# A helical minibinder against ribosomal protein uL24

The starting design is a 65-residue minibinder that lays its first two helices, and the loop between them, against large ribosomal subunit protein uL24 from Cyanobacteriota. All structures and binding effects described here are predicted by computation, and none was measured in a laboratory.

Target sequence: MAGRKSSTPTRHKMHVKTGDTVQVISGRDKGKVGEVIKTLPKSSKVVVKDVNIRTKHVKPQQEGESGQIQTFEAPIHSSNVMHYSEKEKVASRIGYQLTEDGRKVRVLKKTGEVID

Starting design: DEEEVEELVEEYYELFKMYVERGPSPDFIADFLMEELREYLEDDEELTEEILERIIERYEEEKRR

In silico complex, binder last:
Amino acid sequence: MAGRKSSTPTRHKMHVKTGDTVQVISGRDKGKVGEVIKTLPKSSKVVVKDVNIRTKHVKPQQEGESGQIQTFEAPIHSSNVMHYSEKEKVASRIGYQLTEDGRKVRVLKKTGEVID
Amino acid sequence: DEEEVEELVEEYYELFKMYVERGPSPDFIADFLMEELREYLEDDEELTEEILERIIERYEEEKRR
Repeated sequence: MAGRKSSTPTRHKMHVKTGDTVQVISGRDKGKVGEVIKTLPKSSKVVVKDVNIRTKHVKPQQEGESGQIQTFEAPIHSSNVMHYSEKEKVASRIGYQLTEDGRKVRVLKKTGEVID
Repeated sequence: DEEEVEELVEEYYELFKMYVERGPSPDFIADFLMEELREYLEDDEELTEEILERIIERYEEEKRR
């Protein structure tokens, strides 16, 4: 028993890039739309602005000081997001289109919008 | 394997730096990243701690001067 199958990792490639607009499609933030600010390709996670916010109240270290609030966007698994067209207000999967020089560019399948 | 470990260290080190620049203290971010790594590594505590230790060491080395 090998216990592990890893011969087809291409299914885990990141389909989102920093700067993409995405909508959360599952989980507690379902429906939120935000910009990807960091991708974590090895762990297949993304950080999306204003999504999955973690908050910590930093205790004051001296009397008289106010505590402070620290917030940041925690990573979510990339399977929980889908590309989003702000123009059409719709989430869409991406496809690819070849330019004349043979470079692939990403397009939204539902709208035809080029996102590169 | 060591290549995969180093890739995780690099990936999470960049995330660590991004968070520290946004304001949270390095100690707070380290605790947070330990939890994230533990989840990803399916509770492999030894590997989780090793990766986090490398991230912190790299941060402290780059900060020192």

At one end of the interface, the binder's Glu4, Glu7, Leu8, Glu11, Tyr12 and Tyr40 gather around target Leu40 to Ser43, which include a short helix. At the other, the binder's Tyr19, Phe28 and Phe32 surround Phe72 on a target strand. Every substitution below is in the binder and is made on the current lead, initially this design.

## Glu11 to Leu, Phe32 to Lys, Glu36 to Phe

Glu11 packs against target Leu40, Pro41 and Lys42, and hydrogen-bonds to the Lys42 and Ser43 backbone and to the Ser43 side chain. Phe32 lies on target Arg54, Phe72, Ala74 and Pro75, while Glu36 pairs with target Lys45.

The mutant badly underperforms in silico, and no reliable complex emerges. Polar bonds and hydrophobic packing are given up together, so blame cannot be divided.

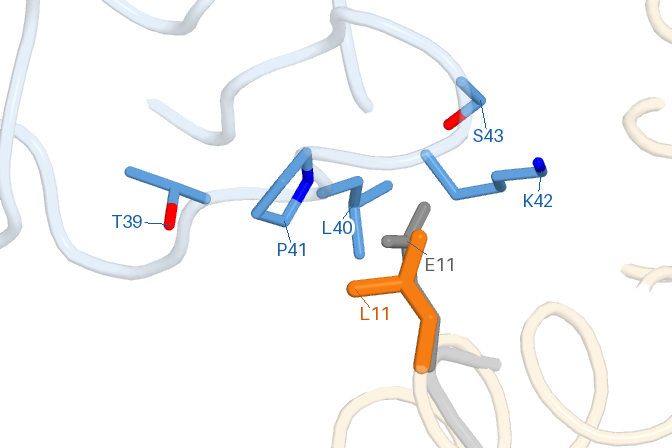
Glu11 to Leu, overlaid on the lead's pose near target Leu40 to Ser43, with the old side chain gray, the new one orange and target residues blue. Dashes in these pictures mark polar contacts in a single prediction; only those that persist from model to model count as bonds in the text.

## Tyr19 to Ala, Phe28 to Arg

Tyr19 touches target Phe72 and Glu73 and hydrogen-bonds to the latter's backbone. Phe28 rests on target Lys56 and Phe72.

A much weaker binder is expected, with no dependable placement. Alanine probably leaves a gap, and arginine would put positive charge near the target's lysine.

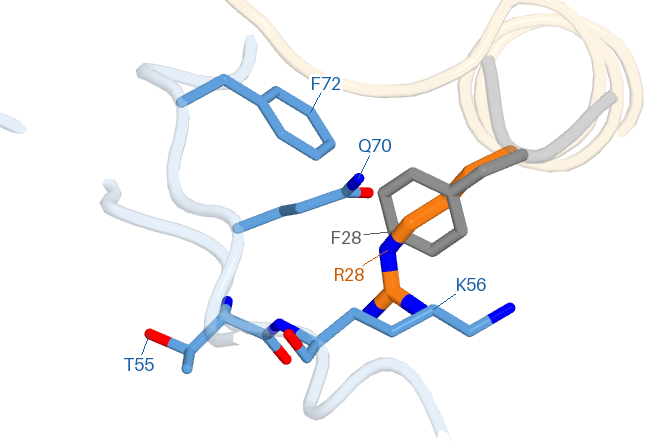
Phe28 to Arg, overlaid on the lead's pose beside target Lys56 and Phe72.

## Arg22 to Ala, Gly23 to Gln, Phe32 to Glu

Arg22 forms a salt bridge with target Glu73, Gly23 grazes target Gln70, and Phe32 covers the patch around target Phe72.

This mutant underperforms in silico, and its pose is uncertain. Charge on a largely nonpolar patch is one plausible cost, and losing the loop's flexible glycine is another.

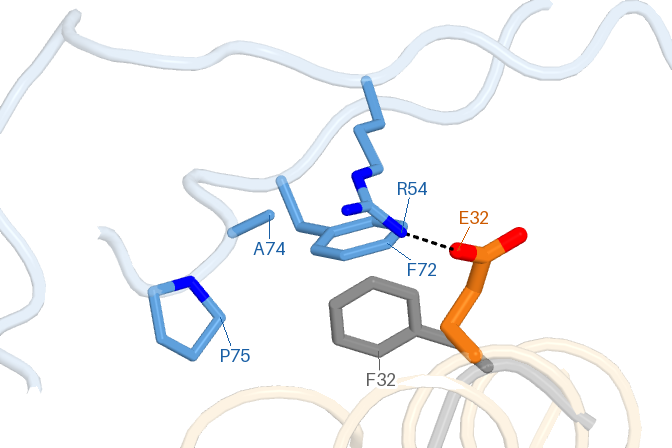
Phe32 to Glu, with target Arg54, Phe72, Ala74 and Pro75.

## Glu4 to Thr, Glu11 to Lys, Glu14 to Tyr

Glu4 pairs with target Lys42, Glu11 bonds to the backbone there, and Glu14 only brushes target Lys38.

The expected binding is far weaker, and the complex cannot be modelled with confidence. Removing acids and adding a lysine probably suits this lysine-rich surface poorly.

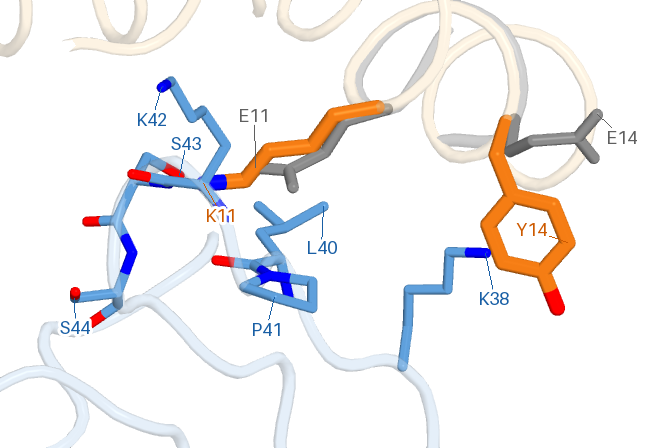
Glu11 to Lys and Glu14 to Tyr, overlaid on the lead's pose near target Lys38 and Leu40 to Ser44.

## Tyr12 to Arg, Glu14 to Lys, Phe32 to Gln

Tyr12 touches and hydrogen-bonds to target Ser43, Glu14 sits near target Lys38, and Phe32 packs around target Phe72.

In silico, the mutant underperforms by a wide margin and finds no convincing pose. Added positive charge or the missing aromatic rings could be responsible.

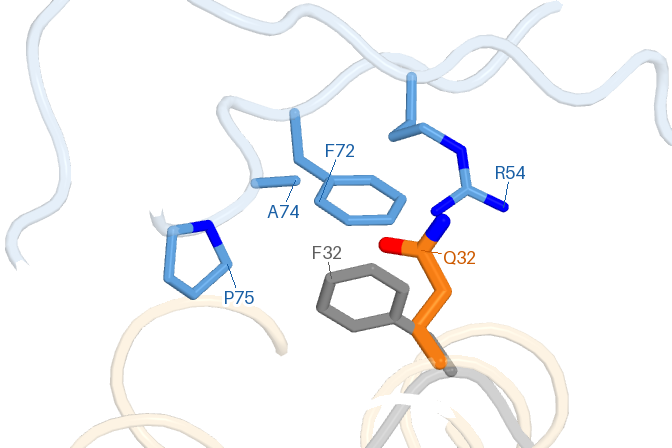
Phe32 to Gln, overlaid on the lead's pose by target Arg54, Phe72, Ala74 and Pro75.

## Glu11 to Leu, Arg22 to Lys

Glu11 hydrogen-bonds to target Lys42 and Ser43, and Arg22 pairs with target Glu73.

The result is expected to be a far weaker binder, without a trustworthy pose. Lysine preserves the charge at position 22, so suspicion falls mainly on leucine, whose side chain cannot accept hydrogen bonds.

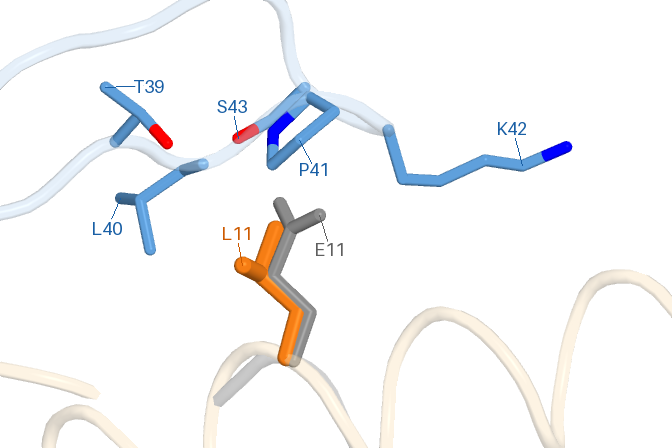
Glu11 to Leu, overlaid on the lead's pose alongside target Thr39 to Ser43.

## Leu8 to Gln, Tyr19 to Arg, Tyr40 to His

Leu8 leans on target Lys42, and Tyr19 on target Phe72 and Glu73. Tyr40 bonds to the target's Lys42 backbone and touches its Ser43.

The mutant heavily underperforms in silico, leaving its position unresolved. Packing may suffer at both ends of the interface.

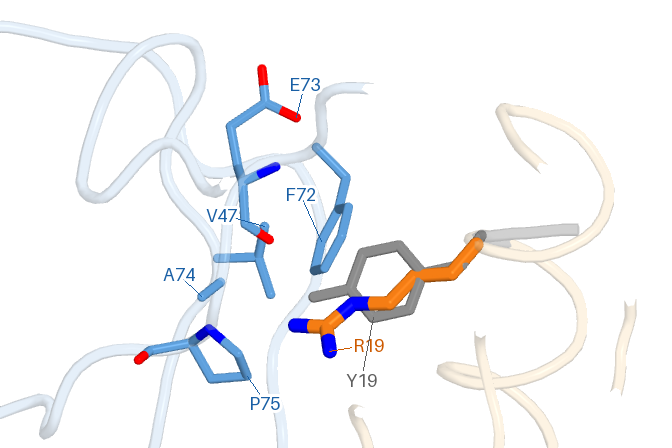
Tyr19 to Arg, overlaid on the lead's pose near target Val47 and Phe72 to Pro75.

## Glu3 to Gln, Phe28 to Ile, Glu49 to Arg

Glu3 and Glu49 make no lasting target contact, whereas Phe28 lies against target Lys56 and Phe72.

This mutant outperforms the starting design in silico and becomes the current lead. Ile28 packs on target Lys56 and Val58. Binder Glu35 gains a salt bridge to that lysine, while Glu7 loses its bridge to target Lys42. A compact, branched hydrophobe may fit better here, though the other substitutions, still out of contact, could contribute.

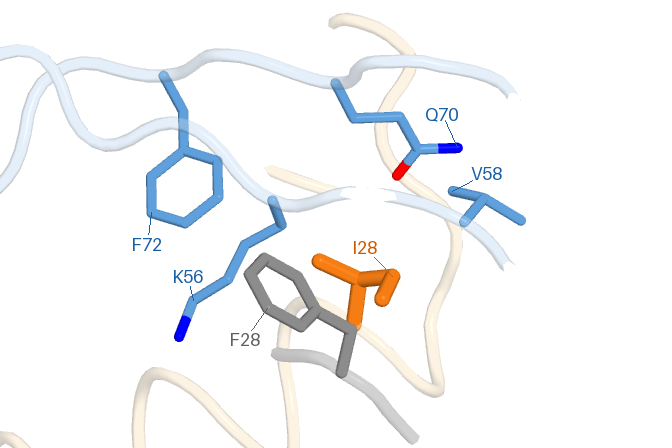
Phe28 to Ile, among target Lys56, Val58, Gln70 and Phe72.

## Glu11 to Asp

Glu11 packs along target Leu40 to Lys42 and hydrogen-bonds to both Lys42 and Ser43.

The mutant is expected to be a weaker binder. Asp11 keeps the target's Leu40 and Lys42 backbone contacts and pairs with target Arg11, but no longer bonds to Ser43. Binder Asp31 gains a bridge to target Lys56, while Tyr12 and Ser25 lose hydrogen bonds. Since the charge is unchanged, glutamate's extra reach appears to matter.

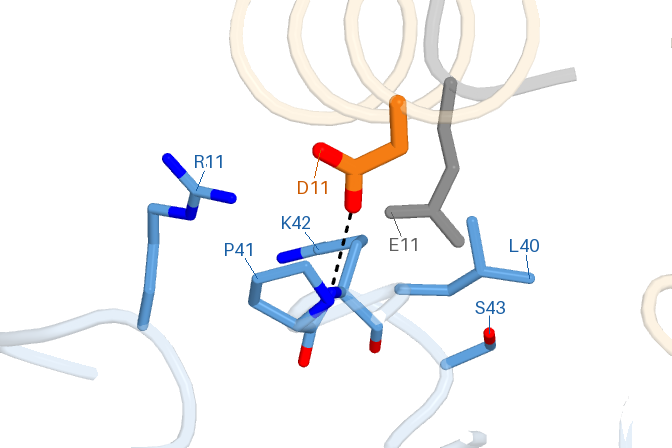
Glu11 to Asp, with target Arg11 and Leu40 to Ser43.

## Glu7 to Gly, Leu15 to Phe

In the current lead, Glu7 touches target Lys42 and Leu15 meets target Leu40.

The pair underperforms severely in silico and yields no credible complex. Glycine may destabilize the first helix, or phenylalanine may crowd the interface.

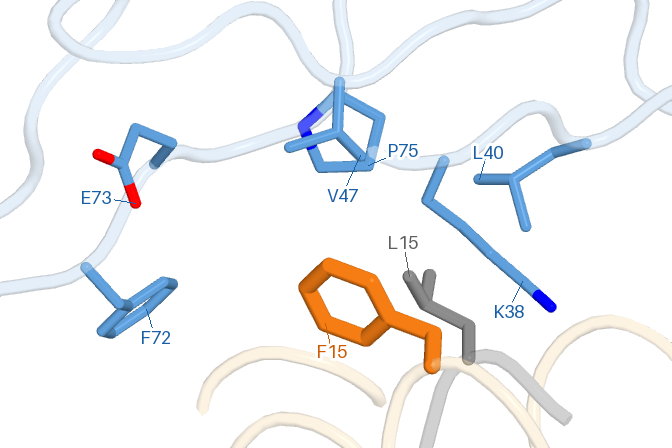
Leu15 to Phe, near target Lys38, Leu40, Val47 and Pro75.

## Leu15 to Ser, Ser25 to Lys, Glu35 to Lys

Leu15 packs on target Leu40, the Ser25 backbone bonds to target Gln70, and Glu35 pairs with target Lys56.

Much weaker binding is expected, and no pose is well supported. Serine offers little hydrophobic surface, and Lys35 would turn attraction into repulsion.

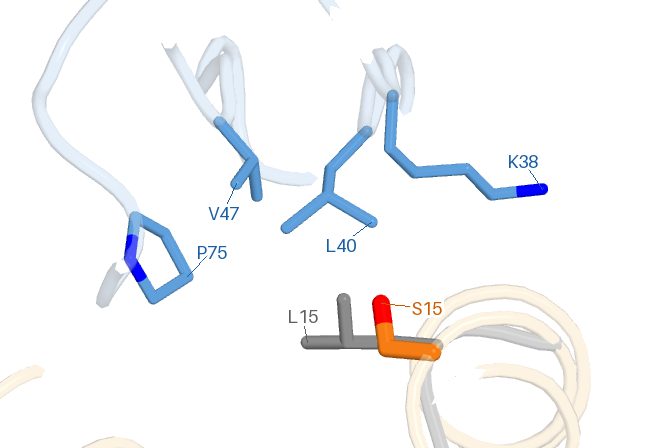
Leu15 to Ser, overlaid on the lead's pose near target Lys38, Leu40, Val47 and Pro75.

## Pro24 to Ile

Pro24, in the loop, now rests on target Phe72.

This single substitution greatly outperforms the current lead in silico and is carried forward. Ile24 packs against target Gln70 as well as Phe72. The binder's Gly23 backbone and Ile28 also engage that glutamine, and Glu7 regains its bridge to target Lys42, although Ile29 leaves target Phe72. A larger hydrophobe on a freer backbone probably lets the loop settle against the strand.

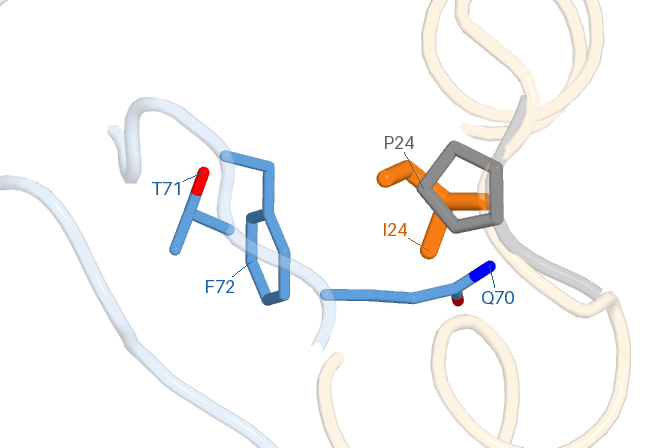
Pro24 to Ile, beside target Gln70, Thr71 and Phe72.

## Arg22 to Met, Ile56 to Leu

Arg22 pairs with target Glu73 but also lies close to the like-charged target Lys49. Ile56, in the third helix, has no steady target contact.

The mutant is expected to be a stronger binder and takes over as the current lead. Met22 packs on target Phe72, Leu56 stays out of contact, and Ile28 lets go of target Gln70. Added packing and relief from repulsion may outweigh the lost salt bridge, though Leu56 could help indirectly.

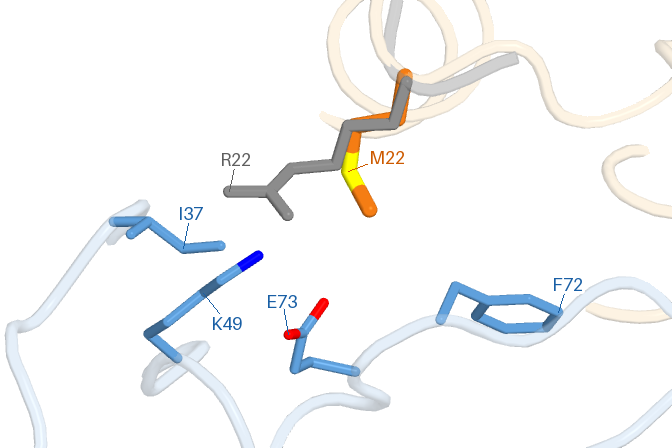
Arg22 to Met, with target Ile37, Lys49, Phe72 and Glu73.

## Glu11 to Asn, Tyr40 to Phe

Glu11 and Tyr40 both hydrogen-bond to the backbone of target Lys42, and both contact target Ser43.

In silico, this mutant underperforms. Asn11 merely skims target Leu40 to Lys42, and Phe40 packs on target Lys42 and Ser43 without a hydroxyl to bond with. The vanished hydrogen bonds are the likely cause.

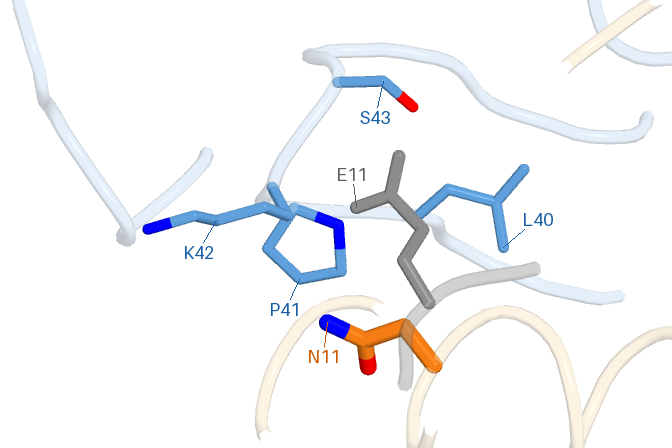
Glu11 to Asn, next to target Leu40 to Ser43.

## Tyr12 to Ser, Glu14 to Trp, Ser25 to Thr

Tyr12 bonds to target Ser43, Glu14 now pairs with target Lys38, and the Ser25 backbone bonds to target Gln70.

The mutant performs about equally in silico, so the current lead stays. Ser12 loses contact and Trp14 scarcely reaches the lysine, while Thr25 keeps the backbone bond and adds a side-chain bond to target Gln70. Smaller contacts shift elsewhere. Gains may offset losses, or these positions may matter little.

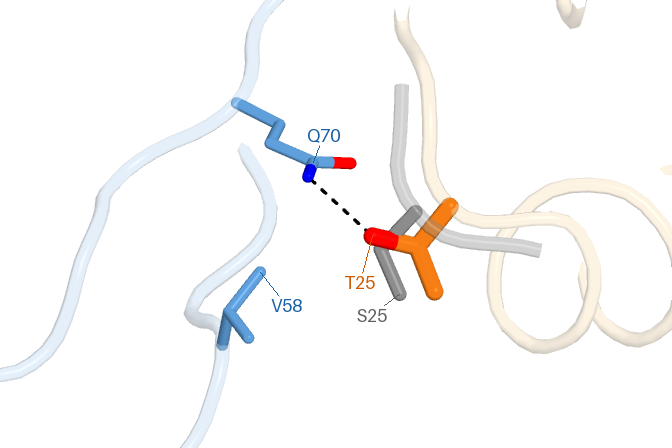
Ser25 to Thr, near target Val58 and Gln70.

## Glu11 to Asp, Met18 to Leu, Phe32 to His

Glu11 grips target Leu40 to Ser43, Met18 lies on target Ile37 and Lys38, and Phe32 covers target Phe72, Ala74 and Pro75.

A weaker binder is expected. Leu18 keeps methionine's partners, but Asp11 loses target Ser43 and His32 loses target Pro75. New contacts elsewhere, including binder Glu35 with target Lys56, apparently do not compensate. Asp11 was unfavorable alone, so the cost of the others is unclear.

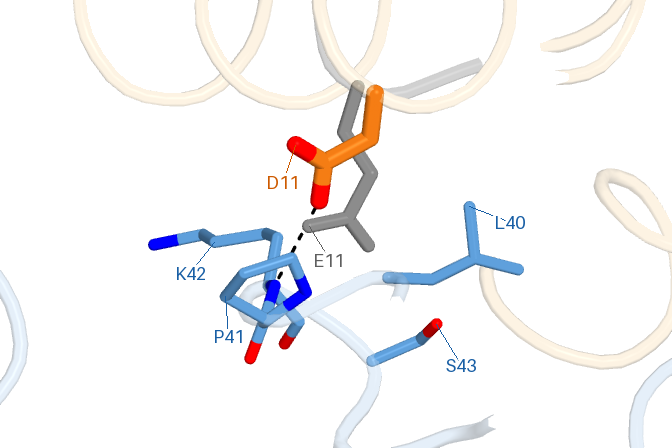
Glu11 to Asp, shown against target Leu40 to Ser43.

## The final design

The best design overall carries Glu3 to Gln, Arg22 to Met, Pro24 to Ile, Phe28 to Ile, Glu49 to Arg and Ile56 to Leu. It far outperforms the starting design in silico, with a confidently modelled interface.

Final sequence: DEQEVEELVEEYYELFKMYVEMGISPDIIADFLMEELREYLEDDEELTREILERILERYEEEKRR

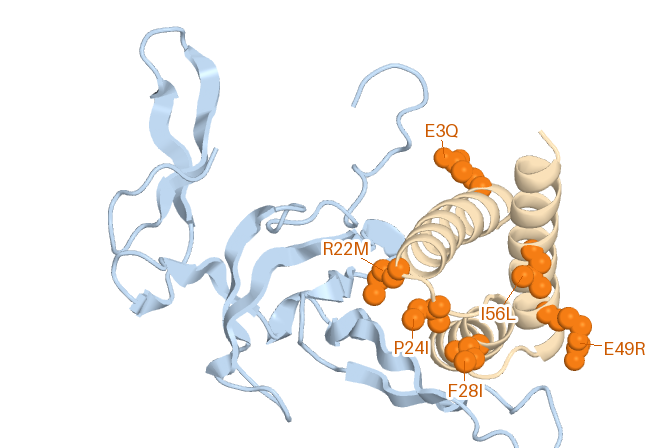
The final complex, with the target pale blue, the binder pale orange and side chains that differ from the start as orange spheres.

## What this target wants

At the target's short helix, the predictions favor glutamate at binder position 11, long enough to bond to both Lys42 and Ser43 of the target. Every mutant that replaced it underperformed, even with aspartate alone. Binder Tyr40 adds a backbone hydrogen bond nearby, and Leu15 meets target Leu40.

Along the target's strands, they favor hydrophobic side chains. Isoleucine at binder position 24 has the clearest support. Met22 and Ile28 fit the pattern but arrived with other substitutions. Binder Tyr19 and Phe32 seem worth keeping against target Phe72, though neither was tested alone. Positions 12, 14 and 25 appear more forgiving.

The predictions also suggest keeping acids opposite the target's lysines, as with binder Glu4 and Glu36. They argue against positive charge facing those lysines, polar replacements for Phe32, and a much larger or smaller residue at position 15, although these warnings all come from combined substitutions.